# Shaping a nanobody against L-2-amino-thiazoline-4-carboxylic acid hydrolase

The starting design is a 120-residue nanobody that sits against helices and neighbouring strands of L-2-amino-thiazoline-4-carboxylic acid hydrolase from Pseudomonadota. Every structure and effect here is computed, and none is measured.

Target sequence: MSTNDLEKQLARKERDWQSMIRITHDFFHAWRKSVKDKHGEAAAKEMELAFWENVGVGTGEMYLKRGGKPEDLEQIAFTMQRASDVMGETAHMNKDGKDVLVVHTACPWMDSFRAAGLPNQCGEGCDRWFQVAAQTISPKVRVVTESQLPRGGDTCTRRFTLIG

Starting nanobody: QVQLQESGGGLVQAGGSLRLSCAASGSIHSIYFYGWYRQAPGKQRELVAAIIGYISEDYANSVKGRFTISRDNAANTVYLQMNSLKPEDTAVYYCNVRGRDPRGRVHDYWGQGTQVTVSS

The two are predicted to dock like this:
């Protein structure tokens, strides 16, 4: 493969990755709109939270299936951060004593919820994903949301703590 | 602001090996592309190896089987292991990374380059 062909191949892979992120958002919002149109906003909100709970279970189960340690906060938070990176979200980790923070400074869910006519409404589902993923991994892992971009914060910040 | 520090270049005899390193520091949160480019005197700069996202490691045909790209996410560092070096591999090698700043905007960063010289 020539150098010019390699560069073209990589540009295509990058475009396809960005397209898949967009398609993933489109699938969620199209589904949520279908629930809203058929059953109203209260049902759409209920089903949105159930959706993210189910995604959270899947996230936690995959972490354990791949050999993740149930009480290793850094490994758990890194897994959540990596999932965010794959989805085009801007996140990093900080240690705070024994606790670990996952910090988002920018997030495309803000934009896609705004485009769907639901500005600033991405926070509850995201919180449920974090909470359920952590609980699926271990009942001793707690996640607390300390700030959210959709609520006027400078970041979305989630603190991981071991109970007991 | 992001700084890239390349190291590991030098003079080596044909058939030898070198390992290049590039460490990224500063305000970069989501590096999703690492590339190694090279430029020989009088030639255009060419991409020789790359990692994109969590998807693939890709190589130019001229280095495939001899060079290996790898990364250490904890250190924000990319490596190029260069084996079975040939005089034709003589070039300045440049590190390239693409990532997001804290506001999520995509930026493309380049190192200053490190000289690799392969004697016959």
């Amino acid at each position: 493969m020539s150098t010019n062909d390699l560069e073209k191949q990589l540009a295509r892979k990058e475009r396809d990755w960005q397209s898949m992120i967009r398609i993933t958002h489109d699938f969620f919002h199209a589904w949520r709109k279908s629930v809203k149109d058929k059953h109203g906003e209260a049902a759409a909100k209920e089903m949105e939270l159930a959706f993210w709970e189910n995604v959270g279970v899947g996230t936690g189960e995959m972490y354990l299936k791949r050999g993740g340690k149930p009480e290793d906060l850094e490994q758990i938070a890194f897994t959540m951060q990596r999932a965010s990176d794959v989805m085009g979200e801007t996140a990093h980790m900080n240690k705070d004593g024994k606790d670990v923070l996952v910090v988002h400074t920018a997030c495309p869910w803000m934009d896609s919820f705004r485009a769907a006519g639901l500005p600033n409404q991405c926070g509850e589902g995201c919180d449920r994903w974090f909470q359920v993923a952590a609980q699926t991994i271990s009942p001793k892992v707690r996640v607390v949301t300390e700030s959210q971009l959709p609520r006027g914060g400078d970041t979305c910040t989630r603190r991981f703590t071991l109970i007991g | 602001q992001v700084q890239l520090q390349e190291s590991g270049g030098g003079l080596v005899q044909a058939g030898g090996s070198l390992r290049l390193s590039c460490a990224a520091s500063g305000s970069i949160h989501s590096i999703y592309f690492y590339g190694w480019y090279r430029q020989a005197p009088g030639k255009q700069r060419e991409l020789v190896a790359a990692i994109i996202g969590y998807i693939s490691e890709d190589y130019a045909n001229s280095v495939k089987g001899r060079f290996t790209i790898s990364r250490d996410n904890a250190a924000n560092t990319v490596y190029l292991q260069m084996n079975s070096l040939k005089p034709e591999d003589t070039a300045v090698y440049y590190c390239n990374v693409r990532g997001r700043d804290p506001r999520g905007r995509v930026h493309d960063y380049w190192g200053q380059g490190t000289q690799v010289t392969v004697s016959s």

Numbering runs sequentially along each chain, without an antibody scheme. The binder's framework and CDR2 lie along the target's N-terminal helix, with CDR2 also reaching target Arg82 and Val86. CDR1 meets target Glu14, Trp17, Asp85 and His92, while CDR3 meets Glu14, Gly88 and Thr105.

Each candidate is built on, and compared with, the reference: the best design so far. Mutations always refer to the binder.

## Candidate 1

Problem: Could you help me check whether p.Tyr32Pro + p.Tyr54Arg + p.Arg98Phe + p.Pro102Ile makes a better binder than the reference?

Solution: No, it is predicted to be far poorer, with no reliable placement on the target. The mutations remove Tyr32's hydrogen bond and Arg98's salt bridge to target Glu14, and put a positive charge where Tyr54 rested on target Arg82. Any of these could contribute.

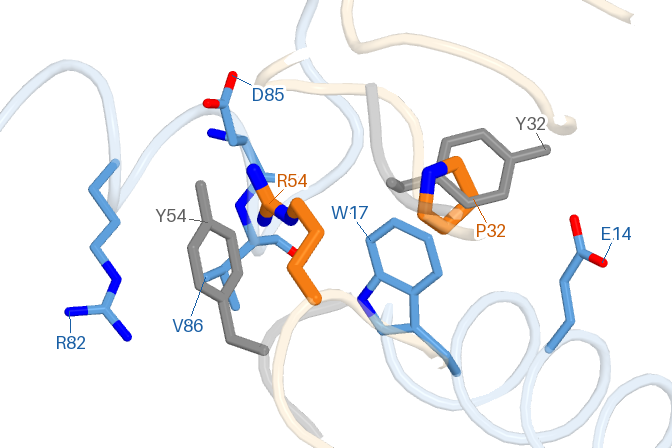
p.Tyr54Arg and p.Tyr32Pro, laid onto the earlier pose near target Glu14, Trp17 and Arg82, with old side chains gray, new ones orange and target residues blue. These views use one predicted model apiece and draw its polar contacts as dashes; the text goes by what most predictions agree on, which may be fewer bonds.

## Candidate 2

Problem: How does p.Gly53Leu + p.Pro102Arg affect predicted binding?

Solution: Positively, and this becomes the reference. In CDR2, Leu53 lies against target Asp85, where glycine made no lasting contact. In CDR3, Arg102 keeps the backbone hydrogen bond to target Thr105, adds packing there and bonds to the backbone of Asp154. The longer reach of both side chains may outweigh losses elsewhere, including binder Ser30's bond to Asp85.

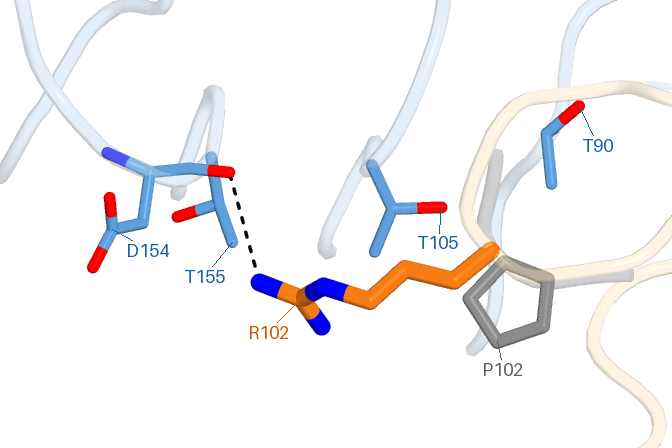
p.Pro102Arg beside target Thr105 and Asp154.

## Candidate 3

Problem: Does p.Tyr54His + p.Tyr59Trp sacrifice binding strength?

Solution: Yes, predicted strength falls. His54 touches target Arg82, Asp85 and Val86 just as tyrosine did, and position 59 contributes little with either residue. Binder Ile55 loses target Trp17. The smaller ring at 54 may fit less well, but the contacts do not settle the cause.

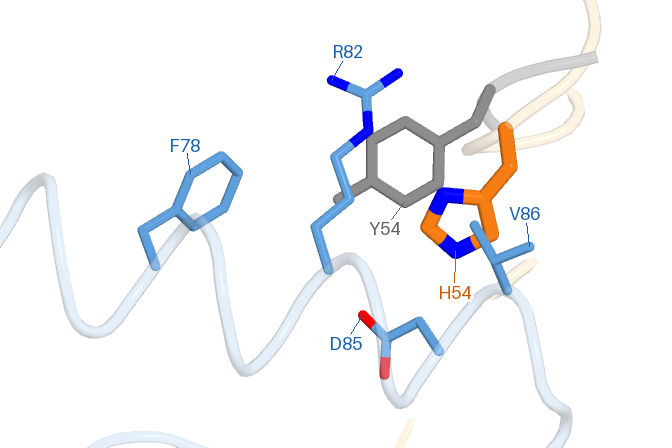
p.Tyr54His among target Arg82, Asp85 and Val86.

## Candidate 4

Problem: Is p.Arg100Val worth trying?

Solution: Probably not; binding is predicted to fall sharply. Arg100 in CDR3 rests on target Gly88, whereas the valine version finds no dependable pose. A short, branched side chain may be unable to reach that target loop.

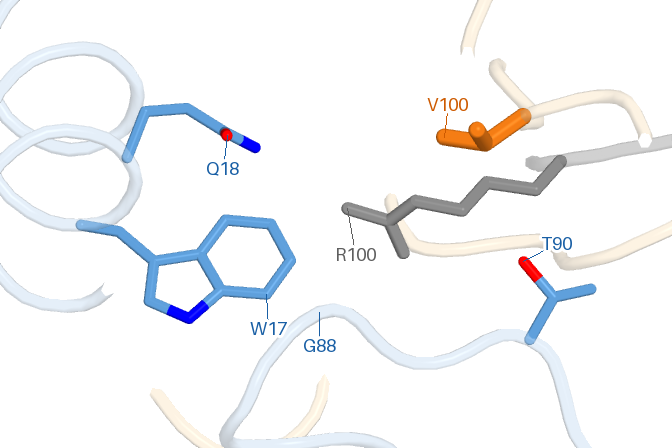
p.Arg100Val near target Gly88 and Thr90.

## Candidate 5

Problem: My supervisor asks: does p.Tyr54Asp + p.Ser56Met + p.Arg100Leu + p.Arg103Lys beat the reference?

Solution: No, it is predicted to be much poorer, and its pose is uncertain. Asp54 would bring a negative charge near target Asp85, Met56 cannot repeat serine's hydrogen bond to target Lys13, and Leu100 lacks arginine's long polar arm. Their effects cannot be separated.

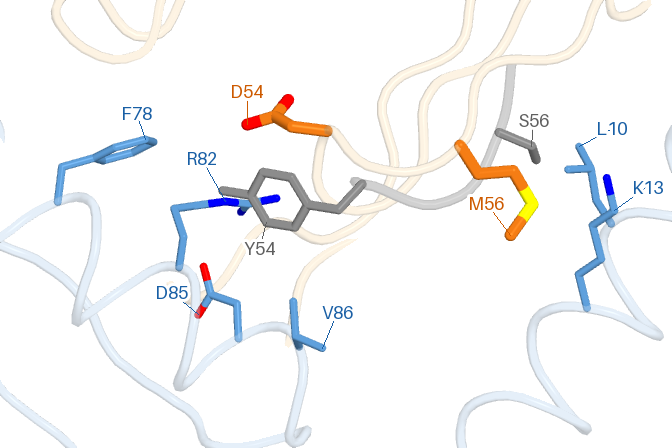
p.Tyr54Asp and p.Ser56Met near target Lys13, Arg82 and Asp85.

## Candidate 6

Problem: What is the predicted effect of p.His29Tyr?

Solution: Positive, so it is carried forward. His29 in CDR1 touched target Thr90 and hydrogen-bonded to His92. Tyr29 instead lies across target His92 and Thr105, suggesting that a broader ring suits these strands. CDR2 gains too: Leu53 reaches target Trp17, while Tyr54 meets Phe78 and bonds to Asp85.

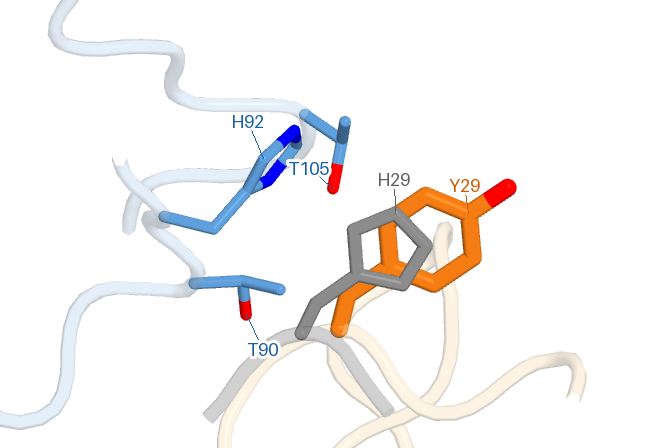
p.His29Tyr beside target Thr90, His92 and Thr105.

## Candidate 7

Problem: Does p.Arg100Lys cost binding strength?

Solution: Yes, a loss is predicted. Lysine keeps arginine's hydrogen bond to the backbone of target Gly88 but gives up its packing on Gly88 and Thr90. CDR2's new contacts with target Trp17 and Phe78 also vanish. In this setting, arginine's broad tip may seat the binder better.

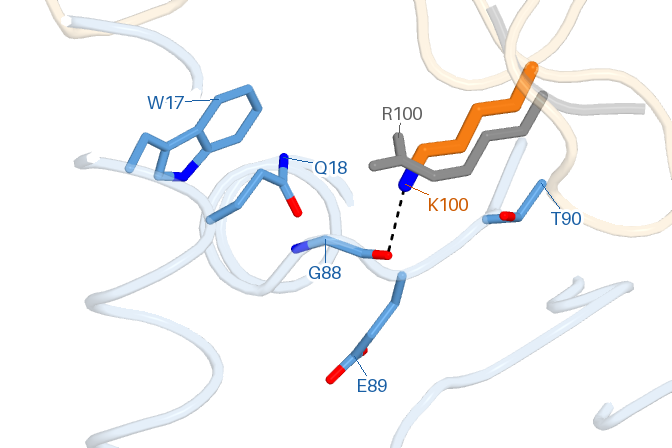
p.Arg100Lys near target Gly88 and Thr90.

## Candidate 8

Problem: Thinking about p.Ile52Phe + p.Ile55Thr + p.Arg100Lys + p.Val106Lys: is it worth it?

Solution: Probably, yes. A gain is predicted, and this becomes the reference. Ile52 touched target Leu10; Phe52 spreads over Lys13, Glu14 and Trp17, while Thr55 gives up Trp17. In CDR3, Lys106 forms a salt bridge with target Glu14, where valine had no stable partner, and Lys100 holds Gly88 and Thr90. Binder Ser30 also bonds to target Asp85 and the Glu89 backbone. The ring and the salt bridge are plausible sources of the gain, though neither is tested alone.

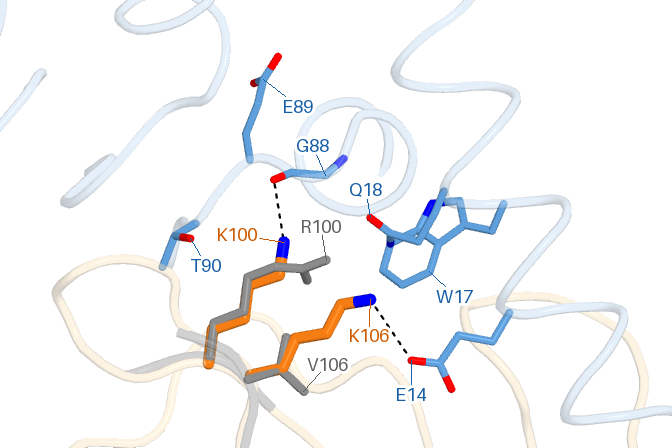
p.Arg100Lys and p.Val106Lys near target Glu14, Gly88 and Thr90.

## Candidate 9

Problem: Would you check whether p.Asp101Gln + p.Gly104Ser improves on the reference?

Solution: It is predicted to be a poorer binder. Both CDR3 positions only graze the target beforehand. Ser104 adds a hydrogen bond to target Thr90, but binder Asp58 loses target Leu6 and binder Asn73 loses Phe78. Replacing glycine may strain the loop, at a cost the new bond does not repay.

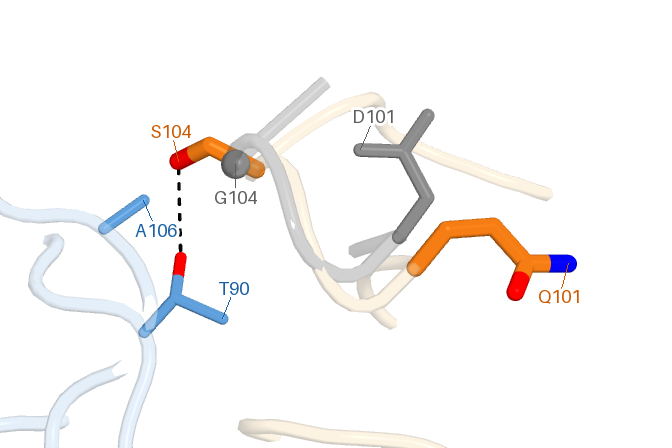
p.Gly104Ser and p.Asp101Gln near target Thr90 and Ala106.

## Candidate 10

Problem: What does p.Arg103Tyr do to predicted binding?

Solution: Nothing, so the reference stays. Arginine and tyrosine both merely brush target Ala106, which suggests that this CDR3 side chain is too peripheral for its charge to matter much.

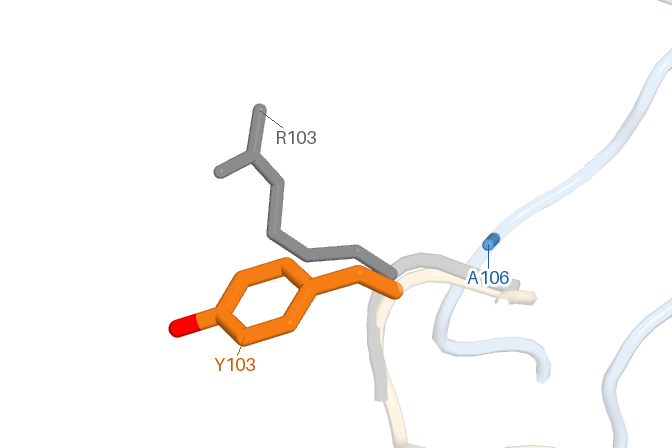
p.Arg103Tyr beside target Ala106.

## Candidate 11

Problem: Does p.Tyr54His + p.Lys100Leu give up binding strength?

Solution: Yes, modelled strength drops. His54 still bonds to target Asp85 and adds a backbone bond to Arg82, but no longer reaches Phe78. Leu100 touches target Gly88 yet cannot donate lysine's hydrogen bond, and loses Thr90. Either loss could outweigh binder Tyr32's regained contact with target Glu14.

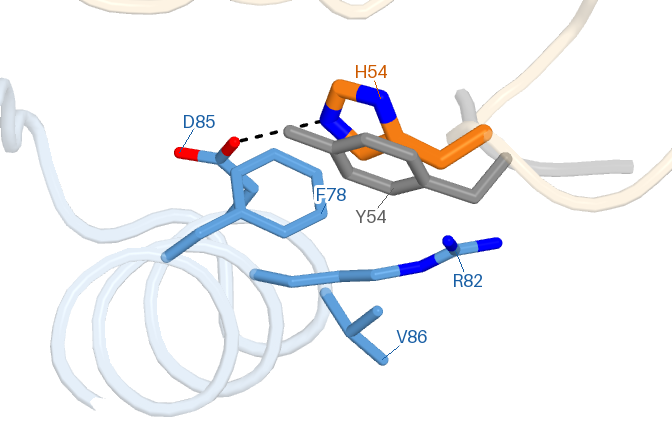
p.Tyr54His among target Phe78, Arg82 and Asp85.

## Candidate 12

Problem: Is p.Tyr29Arg + p.Phe52Tyr + p.Asp58Leu + p.Arg102Lys worthwhile?

Solution: Probably not; binding is expected to weaken. Arg29 and Tyr52 keep their predecessors' partners and add hydrogen bonds to target His92 and Glu14, respectively, while Lys102 still holds Thr105. Leu58, however, trades a hydrogen bond to target Gln9 and a salt bridge to Lys13 for nonpolar contact. That lost charge pairing is one possible cause.

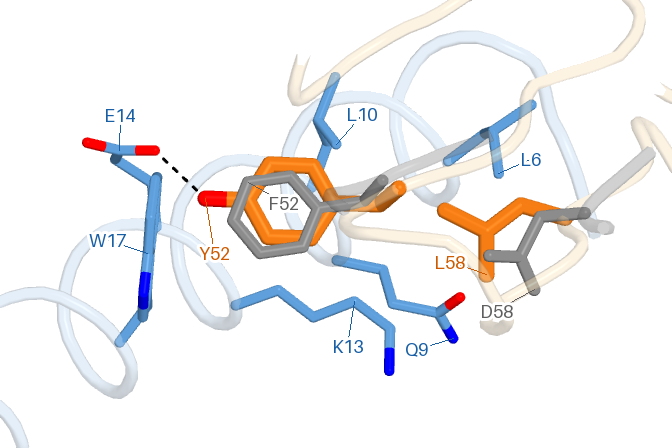
p.Phe52Tyr and p.Asp58Leu along target Gln9, Lys13, Glu14 and Trp17.

## Candidate 13

Problem: I have been asked to check p.Lys100Arg: is it better than the reference?

Solution: No, they are predicted to be on par, and lysine stays. Arginine packs against target Gly88 and Thr90 but lacks lysine's hydrogen bond to the Gly88 backbone. Its advantage in candidate 7 seems to depend on the surrounding residues.

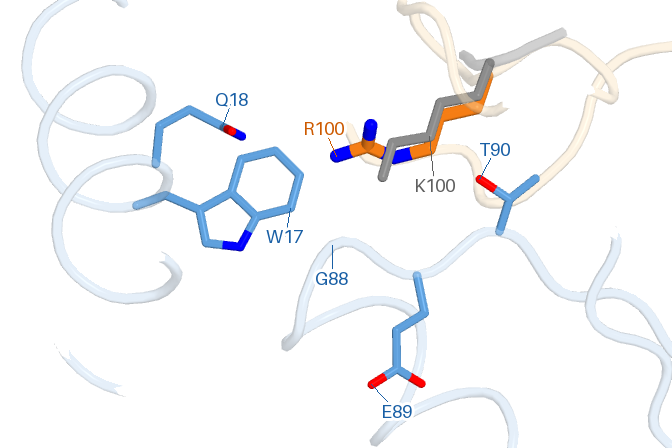
p.Lys100Arg near target Gly88 and Thr90.

## Candidate 14

Problem: What is the predicted effect of p.Phe33Tyr + p.Phe52Val, in brief?

Solution: Strongly negative. Val52 abandons target Lys13, Glu14 and Trp17, and Tyr33 in CDR1 only skims Leu10, on which phenylalanine rested. Binder Ser30 also loses its hydrogen bonds. Poorer nonpolar coverage of the helix may unsettle the wider interface.

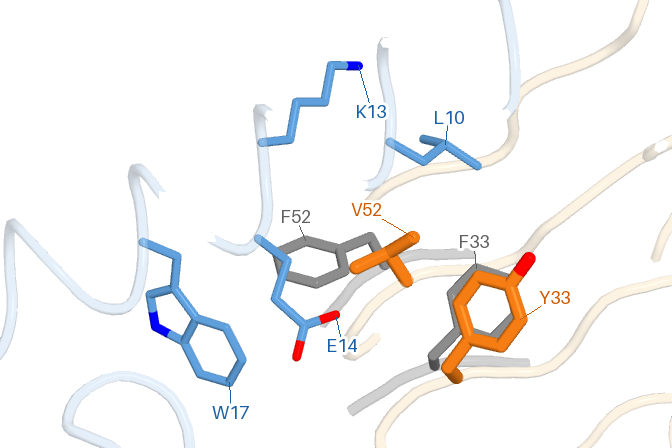
p.Phe52Val and p.Phe33Tyr near target Leu10, Lys13, Glu14 and Trp17.

## Candidate 15

Problem: Does p.Asp58Glu sacrifice binding strength?

Solution: No, predicted strength is preserved, and aspartate stays. Glutamate retains the contact with target Leu6, the hydrogen bond to Gln9 and the salt bridge to Lys13. This CDR2 site appears to accept either length of acidic side chain.

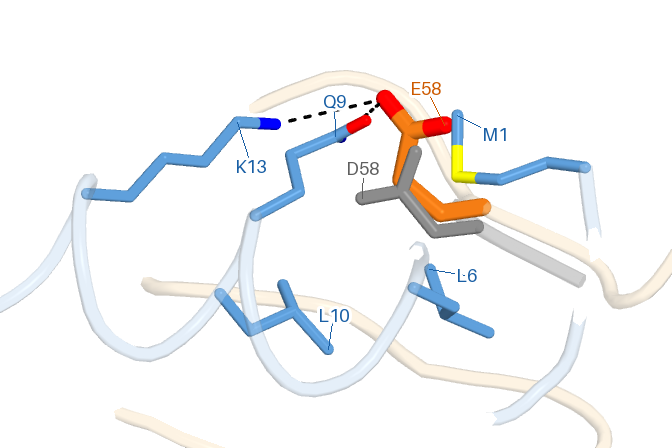
p.Asp58Glu beside target Leu6, Gln9 and Lys13.

## Candidate 16

Problem: How about p.Ser30Val + p.Phe52Tyr: worth it?

Solution: Probably not; a large fall in binding is predicted. Valine lacks the hydroxyl of Ser30, and the bonds to target Asp85 and the Glu89 and Ala91 backbones disappear. Tyr52 bonds to target Glu14 but loses Lys13. The missing serine network is a likely cause, although Tyr52 appears in candidate 12's decline too and may share responsibility.

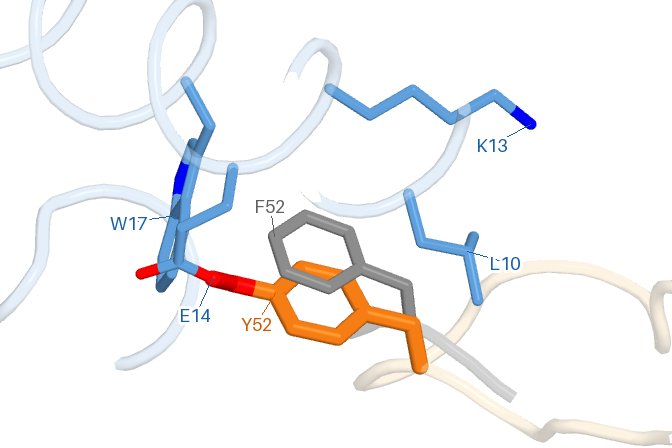
p.Phe52Tyr near target Lys13, Glu14 and Trp17.

## What this target wants

The best design is candidate 8, which has a confidently modelled interface and is predicted to bind far better than the start. It carries p.His29Tyr + p.Ile52Phe + p.Gly53Leu + p.Ile55Thr + p.Arg100Lys + p.Pro102Arg + p.Val106Lys.

Final nanobody: QVQLQESGGGLVQAGGSLRLSCAASGSIYSIYFYGWYRQAPGKQRELVAAIFLYTSEDYANSVKGRFTISRDNAANTVYLQMNSLKPEDTAVYYCNVRGKDRRGRKHDYWGQGTQVTVSS

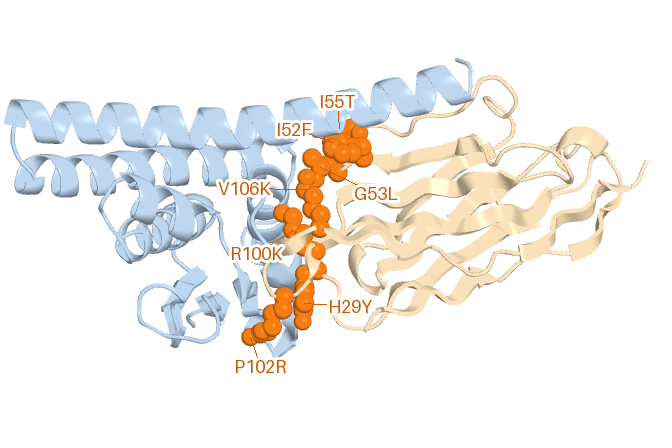
The final complex, with the target pale blue, the binder pale orange and side chains that differ from the start as orange spheres.

Along the target's N-terminal helix, the predictions favor nonpolar cover flanked by complementary charges. Binder Phe33 covers Leu10, and Tyr32, Phe52 and Leu53 gather around Trp17. An acid at binder position 58 pairs with Lys13, and Lys106 pairs with Glu14. Framework Glu46, Leu47 and Asn61 hold the start of the target chain.

Across the rest of the site, they favor tyrosine at binder position 54 against Phe78, Arg82 and Asp85, tyrosine at 29 against His92, and a small polar serine at 30. In CDR3, they favor a long basic residue at 100 beside Gly88 and Thr90, and arginine at 102 against Thr105. Position 103 appears tolerant.

The predictions argue against valine at 100 and, less directly because these come in combinations, against shrinking 52 or 54, or making 30, 58 or 100 nonpolar. An added hydrogen bond is no guarantee of improvement when existing packing or charge pairing is lost.